Client: The target is a DUF2500 domain-containing protein from an Erysipelotrichia bacterium, possibly just one domain of it. Its sequence is: MVILKGVKEKRNNDKAEILKRYGTVISKRFFVRSFTTYYVTFELDNSERKEFRVSAEKYGLLVENDYGLLTFQGTRFMSFERIK

My starting design is a 65-residue minibinder: ESTEENAYIFIALDALVAAYKARGGSADVEFDMSNPQDIEKFKAFLRYLAKKLDDEDEDEEEEEE

Predicted complex (target, then binder):
Amino acid sequence: MVILKGVKEKRNNDKAEILKRYGTVISKRFFVRSFTTYYVTFELDNSERKEFRVSAEKYGLLVENDYGLLTFQGTRFMSFERIK
Amino acid sequence: ESTEENAYIFIALDALVAAYKARGGSADVEFDMSNPQDIEKFKAFLRYLAKKLDDEDEDEEEEEE
């Protein structure tokens, strides 16, 4: 049940700590299905890879190999401040 | 500069896909933009959407609201 999954994910994210980690954009993909959905994968400074669903606008602004400060909350992308 | 243009491109894609679906269209595709072949697939998809919407807009250009 896709709608219930989204509601639970939002509730879990609202409870999660907001984290800031340095990371690099390593891949970008998107799907055109029932909805157009955009995904960006970062490799963080601890070598962990995390994929986030982002808005169309943010998707266009993020470029592979950009390095910067990623702010996120659970599975929710919040911002990326490009350094280099 | 080019990143700001990219943002507008994907915002526009959302609108084009929404219009296509409002007219009964459907799609089930994935694009990995790290893959050059998927970049060409994406360009072809954009041309497809533009053609489908343009063909169906011919009758509306003379009607004003």

Where does it sit?

Consultant: The site spans the target's strand residues K28 to V32, T36 and Y38, the loop from R33 to F35, and a helical patch from A56 to L61. The binder lays its first helix across this surface and pairs its own strand with the target's. All structures and binding effects here come from calculation, not experiment.

Client: Call the best design so far the incumbent, and make each mutant from it. What about the binder swaps V29->M and K41->R?

Consultant: They are predicted to be harmless, with no real gain, so the starting design stays. Binder strand position 29 keeps its backbone hydrogen bond to target V32 but loses side-chain contact with it. Position 41, in the second helix, has no lasting contact either way.

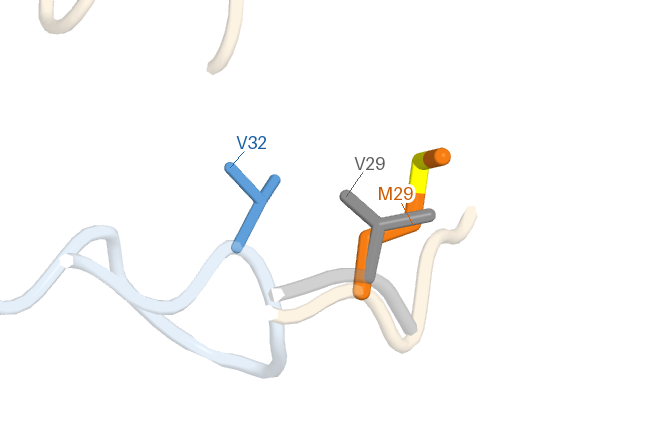
V29->M beside target V32, with the old side chain gray, the new one orange and target residues blue. Throughout, dashed lines are the polar contacts of just the one model drawn; the discussion ignores those that don't recur across predictions.

Client: And E4->K, V29->I and D32->L?

Consultant: The calculation strongly disfavors them and cannot place the mutant reliably. In the incumbent, binder E4 grazes target L61, binder D32 skims target K28 and R29, and binder V29 pairs with target V32. Removing an acid near those basic residues might hurt, but the swaps cannot be separated.

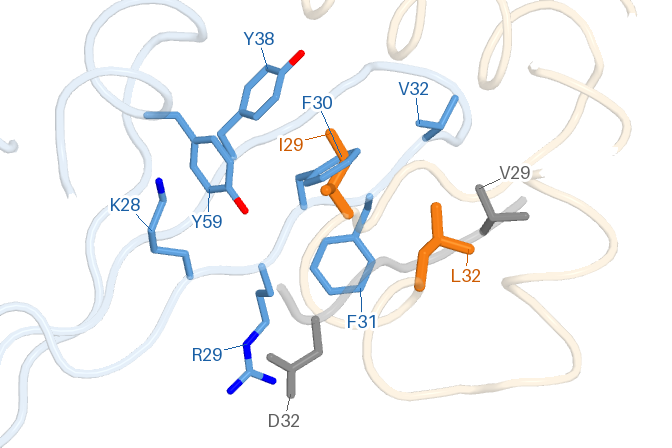
V29->I and D32->L overlaid on the incumbent's pose, near target K28 to V32.

Client: What happens with I11->K and K21->A in the first helix?

Consultant: Predicted affinity increases, and this becomes the incumbent. Binder K11 lies against target E57 as the isoleucine did, and a positive side chain plausibly suits that acidic neighbor. Binder A21 gives up the lysine's hydrogen bonds to the backbone of target R33 and S34, while binder V17 gains contact with target F35. Either swap could be responsible.

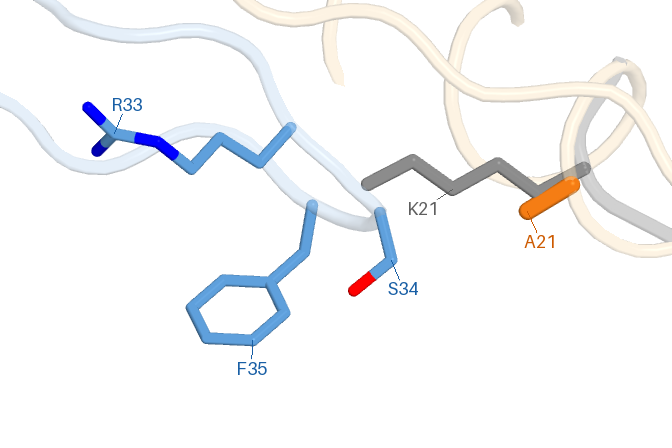
K21->A beside target R33, S34 and F35.

Client: How do D14->I and V29->W fare?

Consultant: They are predicted to destabilize the complex severely, leaving no dependable pose. Isoleucine cannot make the hydrogen bond that binder D14, in the first helix, forms with target Y38. Tryptophan may also be too bulky where the binder's strand meets target V32.

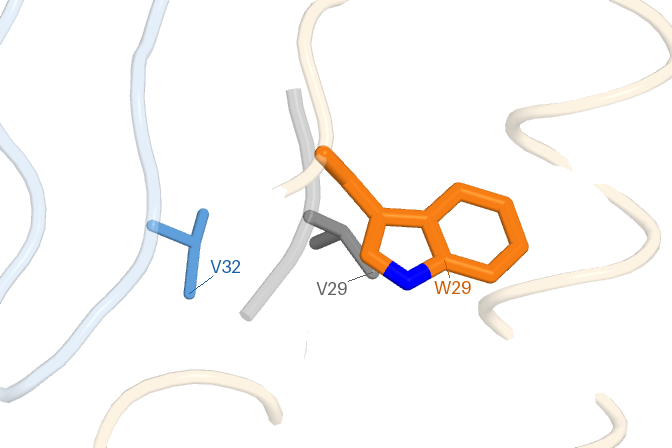
V29->W beside target V32.

Client: What of T3->P and N6->M, near the start of the first helix?

Consultant: The calculation favors them, and both carry forward. Binder P3 keeps the threonine's contact with target L61 and also reaches target V63. Binder M6 covers target G60 as the asparagine did, though binder F10 loses touch with that glycine. Proline often fits a helix's first turn, and less polar side chains probably suit this nonpolar patch.

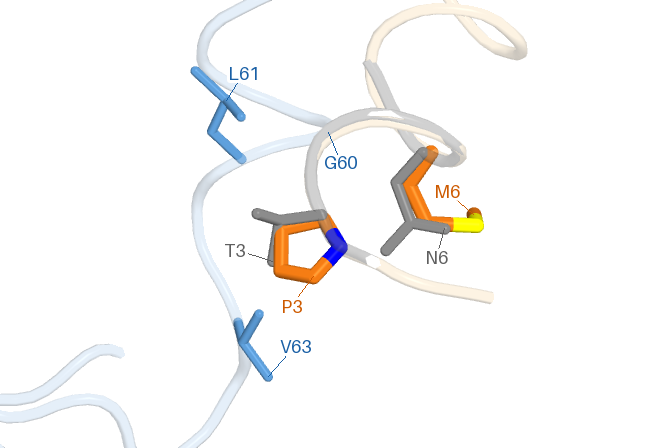
T3->P and N6->M with target G60, L61 and V63.

Client: Suppose I make M6->L and A27->V.

Consultant: Predicted affinity decreases sharply, so the incumbent holds. Binder L6 still covers target G60, and binder V27, in the loop before the strand, adds target R33 to the alanine's contact with target V32. However, binder D28 loses its salt bridge to target R33, and binder P3 loses target V63. The branched valine may disturb the loop.

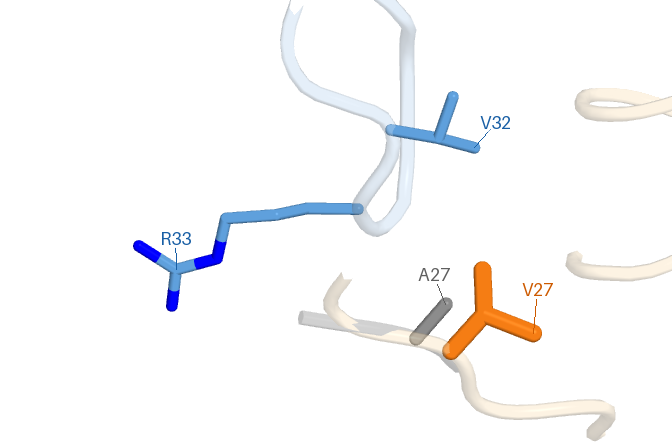
A27->V beside target V32 and R33.

Client: And D14->W with V17->N?

Consultant: That pair is predicted to be harmful and is dropped. Binder W14 only brushes target T36 and Y38, without the aspartate's hydrogen bond. Binder N17 forms hydrogen bonds to target T36 and the backbone of target R33, but loses the valine's contact with target F35. The new bonds apparently do not repay those losses.

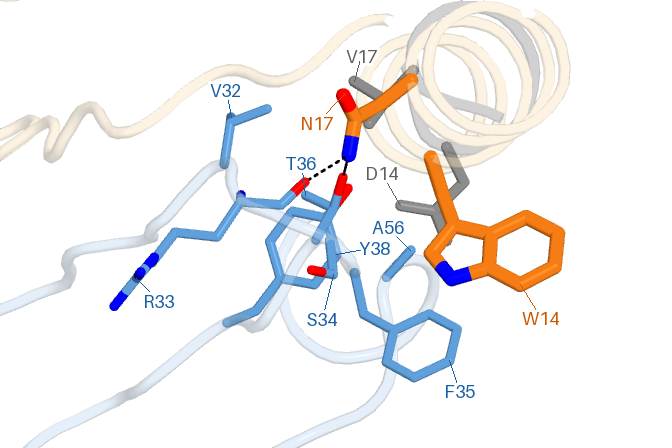
V17->N and D14->W with target V32 to T36, Y38 and A56.

Client: What about L16->M, K43->R and F45->L?

Consultant: Together they are predicted to stabilize the complex, and all three join the incumbent. Binder L45, in the second helix, rests against target V32 as the phenylalanine did, and binder F10 regains target G60. Positions 16 and 43 stay off the interface. The contacts explain little, though the binder's own packing may shift.

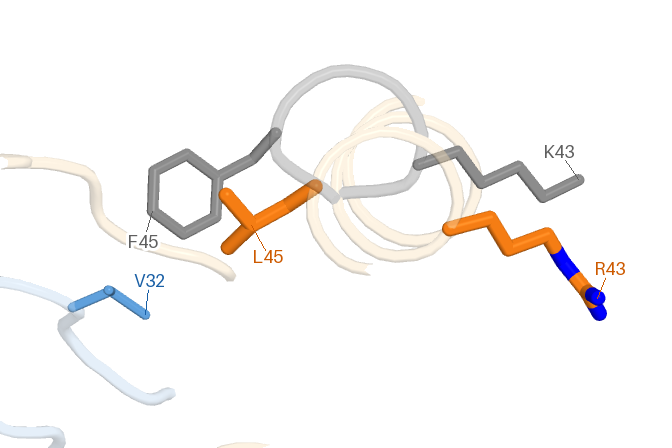
F45->L and K43->R, with target V32.

Client: How does the mutant with F10->S, E30->R and L45->I do?

Consultant: It is heavily disfavored by the calculation, with no trustworthy binding arrangement. Binder F10 nestles among target F30, Y38, A56, Y59 and G60, a space serine is too small to fill. Binder E30 forms a salt bridge with target R29, which arginine would be expected to repel. Isoleucine also reshapes the side chain facing target V32. Any of these could contribute.

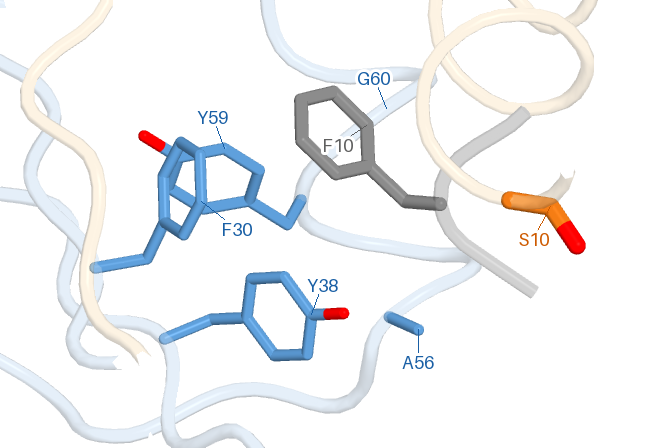
F10->S overlaid on the incumbent's pose, among target F30, Y38, A56, Y59 and G60.

Client: And K11->S with V17->I?

Consultant: Predicted affinity decreases, and neither swap is kept. Binder I17 meets target V32 and F35 just as valine does, whereas binder S11 hardly reaches target A56 and E57. Both isoleucine and lysine at 11 lie against that glutamate, so lost reach is a plausible cause.

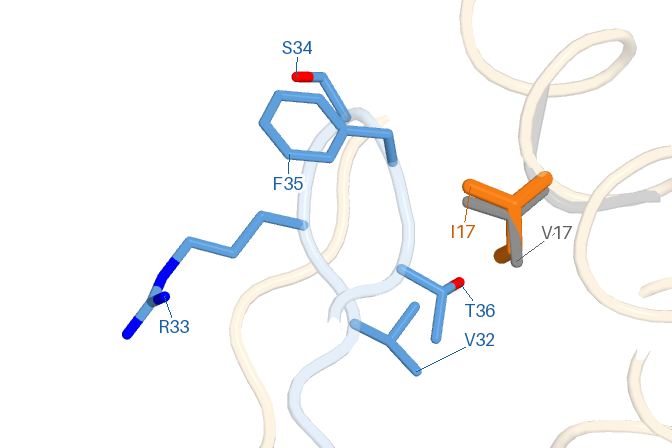
V17->I beside target V32 to T36.

Client: What comes of V29->A, D32->P and L45->F?

Consultant: They are predicted to be very harmful, and no reliable pose emerges. Alanine offers target V32 less surface, while proline removes a backbone NH and an acid from the binder's strand near target K28 and R29. Phenylalanine at 45 is compatible with earlier incumbents, so I suspect the strand swaps.

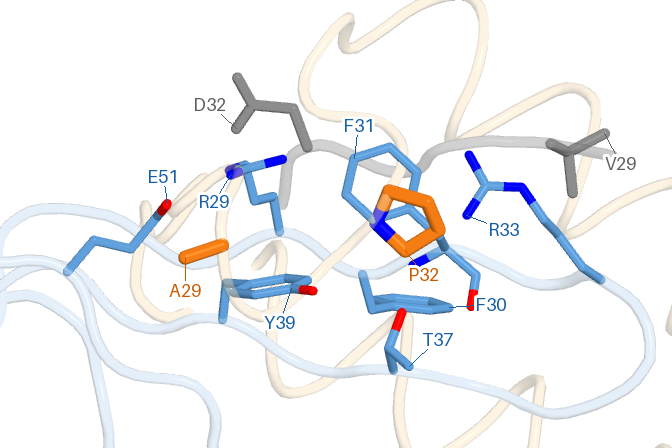
V29->A and D32->P overlaid on the incumbent's pose, near target R29, F30, F31 and R33.

Client: How about E4->D and D28->S?

Consultant: The calculation disfavors them by a wide margin. Binder position 4 only grazes target L61 with either acid. In the loop, binder D28 has a salt bridge to target R33 and a backbone hydrogen bond to target V32, and serine keeps neither. That loss is the likelier explanation.

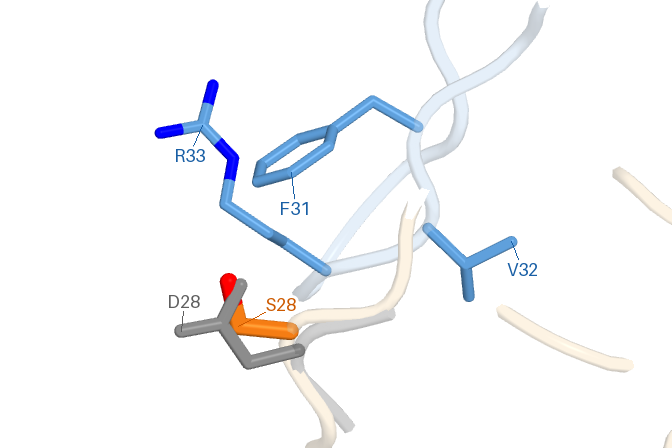
D28->S with target F31, V32 and R33.

Client: And R23->K, A27->V and A50->M?

Consultant: They are predicted to destabilize the complex greatly. Binder helix positions 23 and 50 stay clear of the target. Binder V27 again touches target V32 and R33, and this time binder D28 loses its backbone hydrogen bond to target V32. Both mutants with V27 disturb that neighbor, which implicates the valine without isolating it.

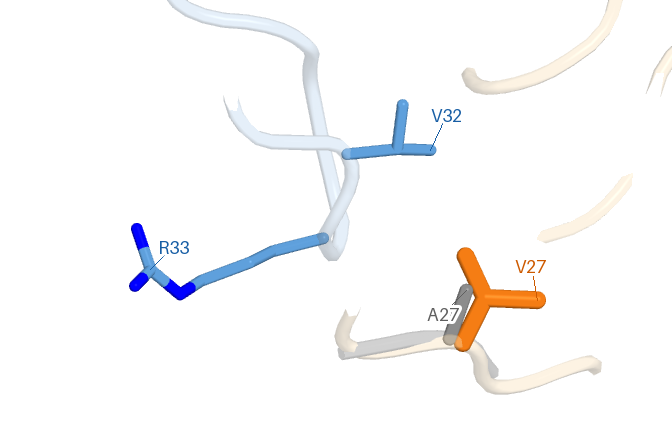
A27->V next to target V32 and R33.

Client: What do E4->L and F31->Y do?

Consultant: Predicted affinity decreases, so the incumbent remains. Binder L4 is as peripheral to target L61 as the glutamate. Binder Y31, on the strand, keeps the phenylalanine's backbone hydrogen bond to target F30 and its contacts with target F30 and V32. The contacts leave the drop unexplained, though a hydroxyl could be awkward in nonpolar surroundings.

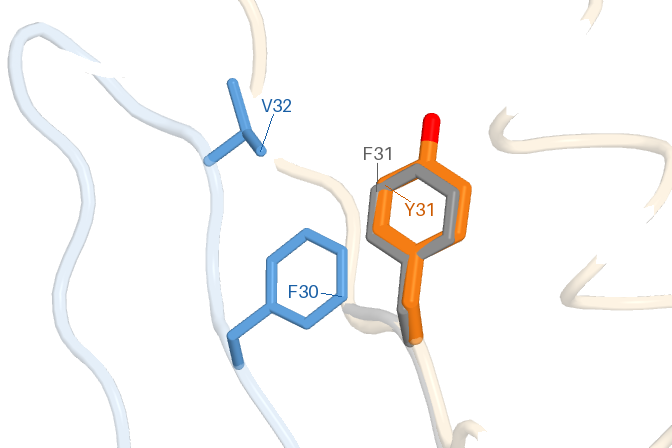
F31->Y with target F30 and V32.

Client: What about A18->P with V29->M?

Consultant: The pair is predicted to be helpful and forms the new incumbent. Binder P18 reaches target F35, which alanine does not, while binder M29 again keeps only its backbone bond to target V32. Binder L13 gains target T36, and binder D14 gains a hydrogen bond to it and contact with target A56. Binder F10 loses target G60 and its backbone bond to target Y38. Since V29->M brings no gain in the earlier mutant, the proline may be the driver, perhaps by bending the first helix.

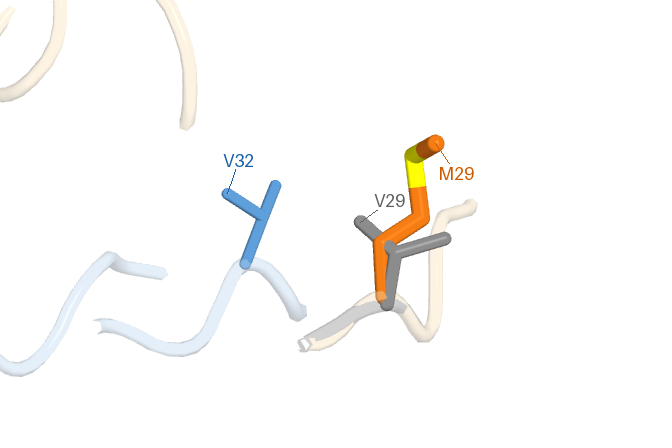
V29->M next to target V32.

Client: And M6->F, E30->K and F31->W?

Consultant: These are strongly disfavored by the calculation, which settles on no credible pose. Lysine, like arginine before it, puts a positive charge where binder E30 pairs with target R29. The larger rings may crowd target G60 from binder position 6, and target F30 and V32 from binder position 31.

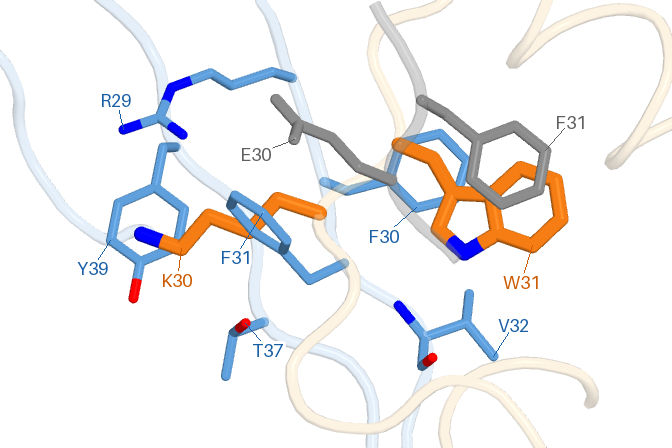
F31->W and E30->K overlaid on the incumbent's pose, near target R29 to V32.

Client: How do Y8->R and D55->L turn out?

Consultant: Predicted affinity is essentially unchanged, and the incumbent stays. These positions, in the binder's first and third helices, make no persistent target contact before or after.

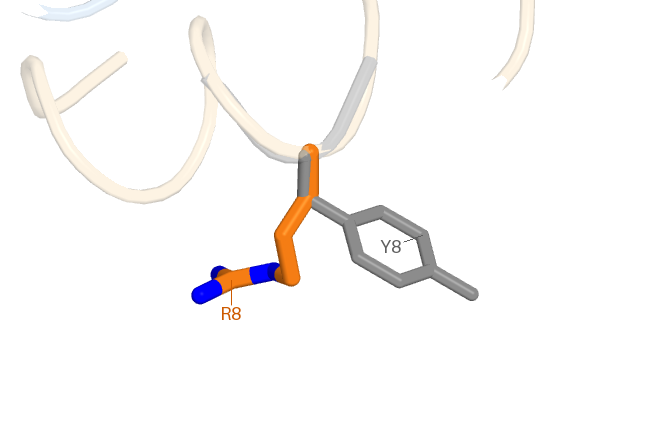
Y8->R, with no target residue near enough to draw.

Client: And A50->M with E58->A?

Consultant: They are predicted to be harmless but are not adopted. Both sit off the interface, in the binder's second and third helices. This also makes A50->M an unlikely cause of the earlier drop alongside A27->V.

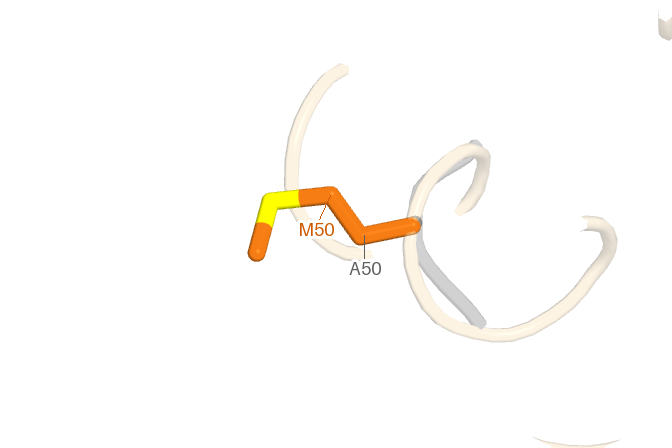
A50->M, with no target residue close enough to show.

Client: What about Y20->F and K51->S?

Consultant: The calculation is indifferent, so neither is kept. Old and new side chains alike, in the binder's first and second helices, form no stable contact with the target.

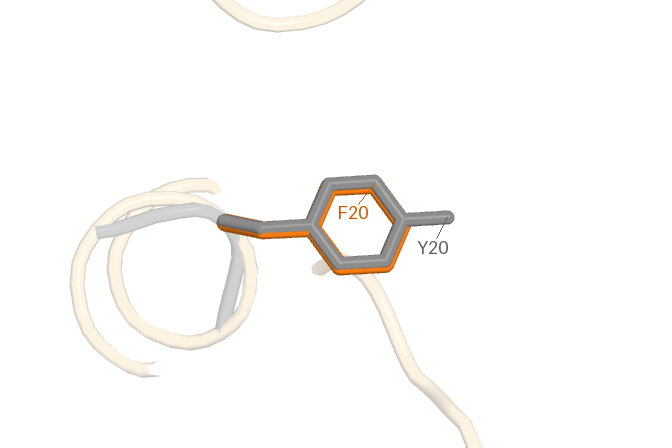
Y20->F, with no target residue within drawing range.

Client: Which design is best overall?

Consultant: The incumbent, carrying T3->P, N6->M, I11->K, L16->M, A18->P, K21->A, V29->M, K43->R and F45->L. Its predicted affinity is far above the start's, and its interface is modelled with confidence. Its sequence is: ESPEEMAYIFKALDAMVPAYAARGGSADMEFDMSNPQDIEKFRALLRYLAKKLDDEDEDEEEEEE

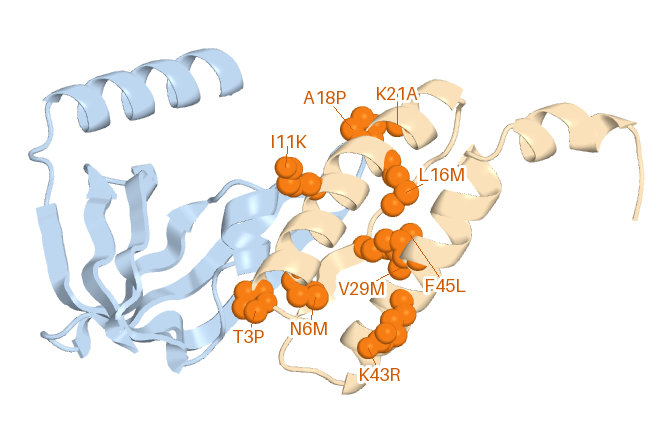
The final complex, with the target pale blue, the binder pale orange and side chains that differ from the start as orange spheres.

Client: So what does this target want from a binder?

Consultant: The predictions favor a paired strand beside a largely nonpolar helix face, though swaps made in groups leave individual credit uncertain. Binder positions 29, 31 and 33 bond to the backbone of target V32, F30 and K28. Binder F10, L13, F31, M33 and F42 surround target F30 with nonpolar side chains, and binder L45 meets target V32.

Along the binder's first helix, the favored choices are P3 and M6 over the target's G60, L61 and V63 patch, a long side chain such as K11 beside target E57, V17 and P18 against target F35, and a small A21 by target S34. Acids suit the polar partners: binder D14 for target T36 and Y38, binder D28 for target R33, and binder E30 for target R29.

The predictions argue against removing those acids, putting a positive charge at binder position 30, shrinking 10 or 11, enlarging 27 or 31, or placing tryptophan at 29 or proline at 32. Swaps confined to positions off the interface are predicted to change little.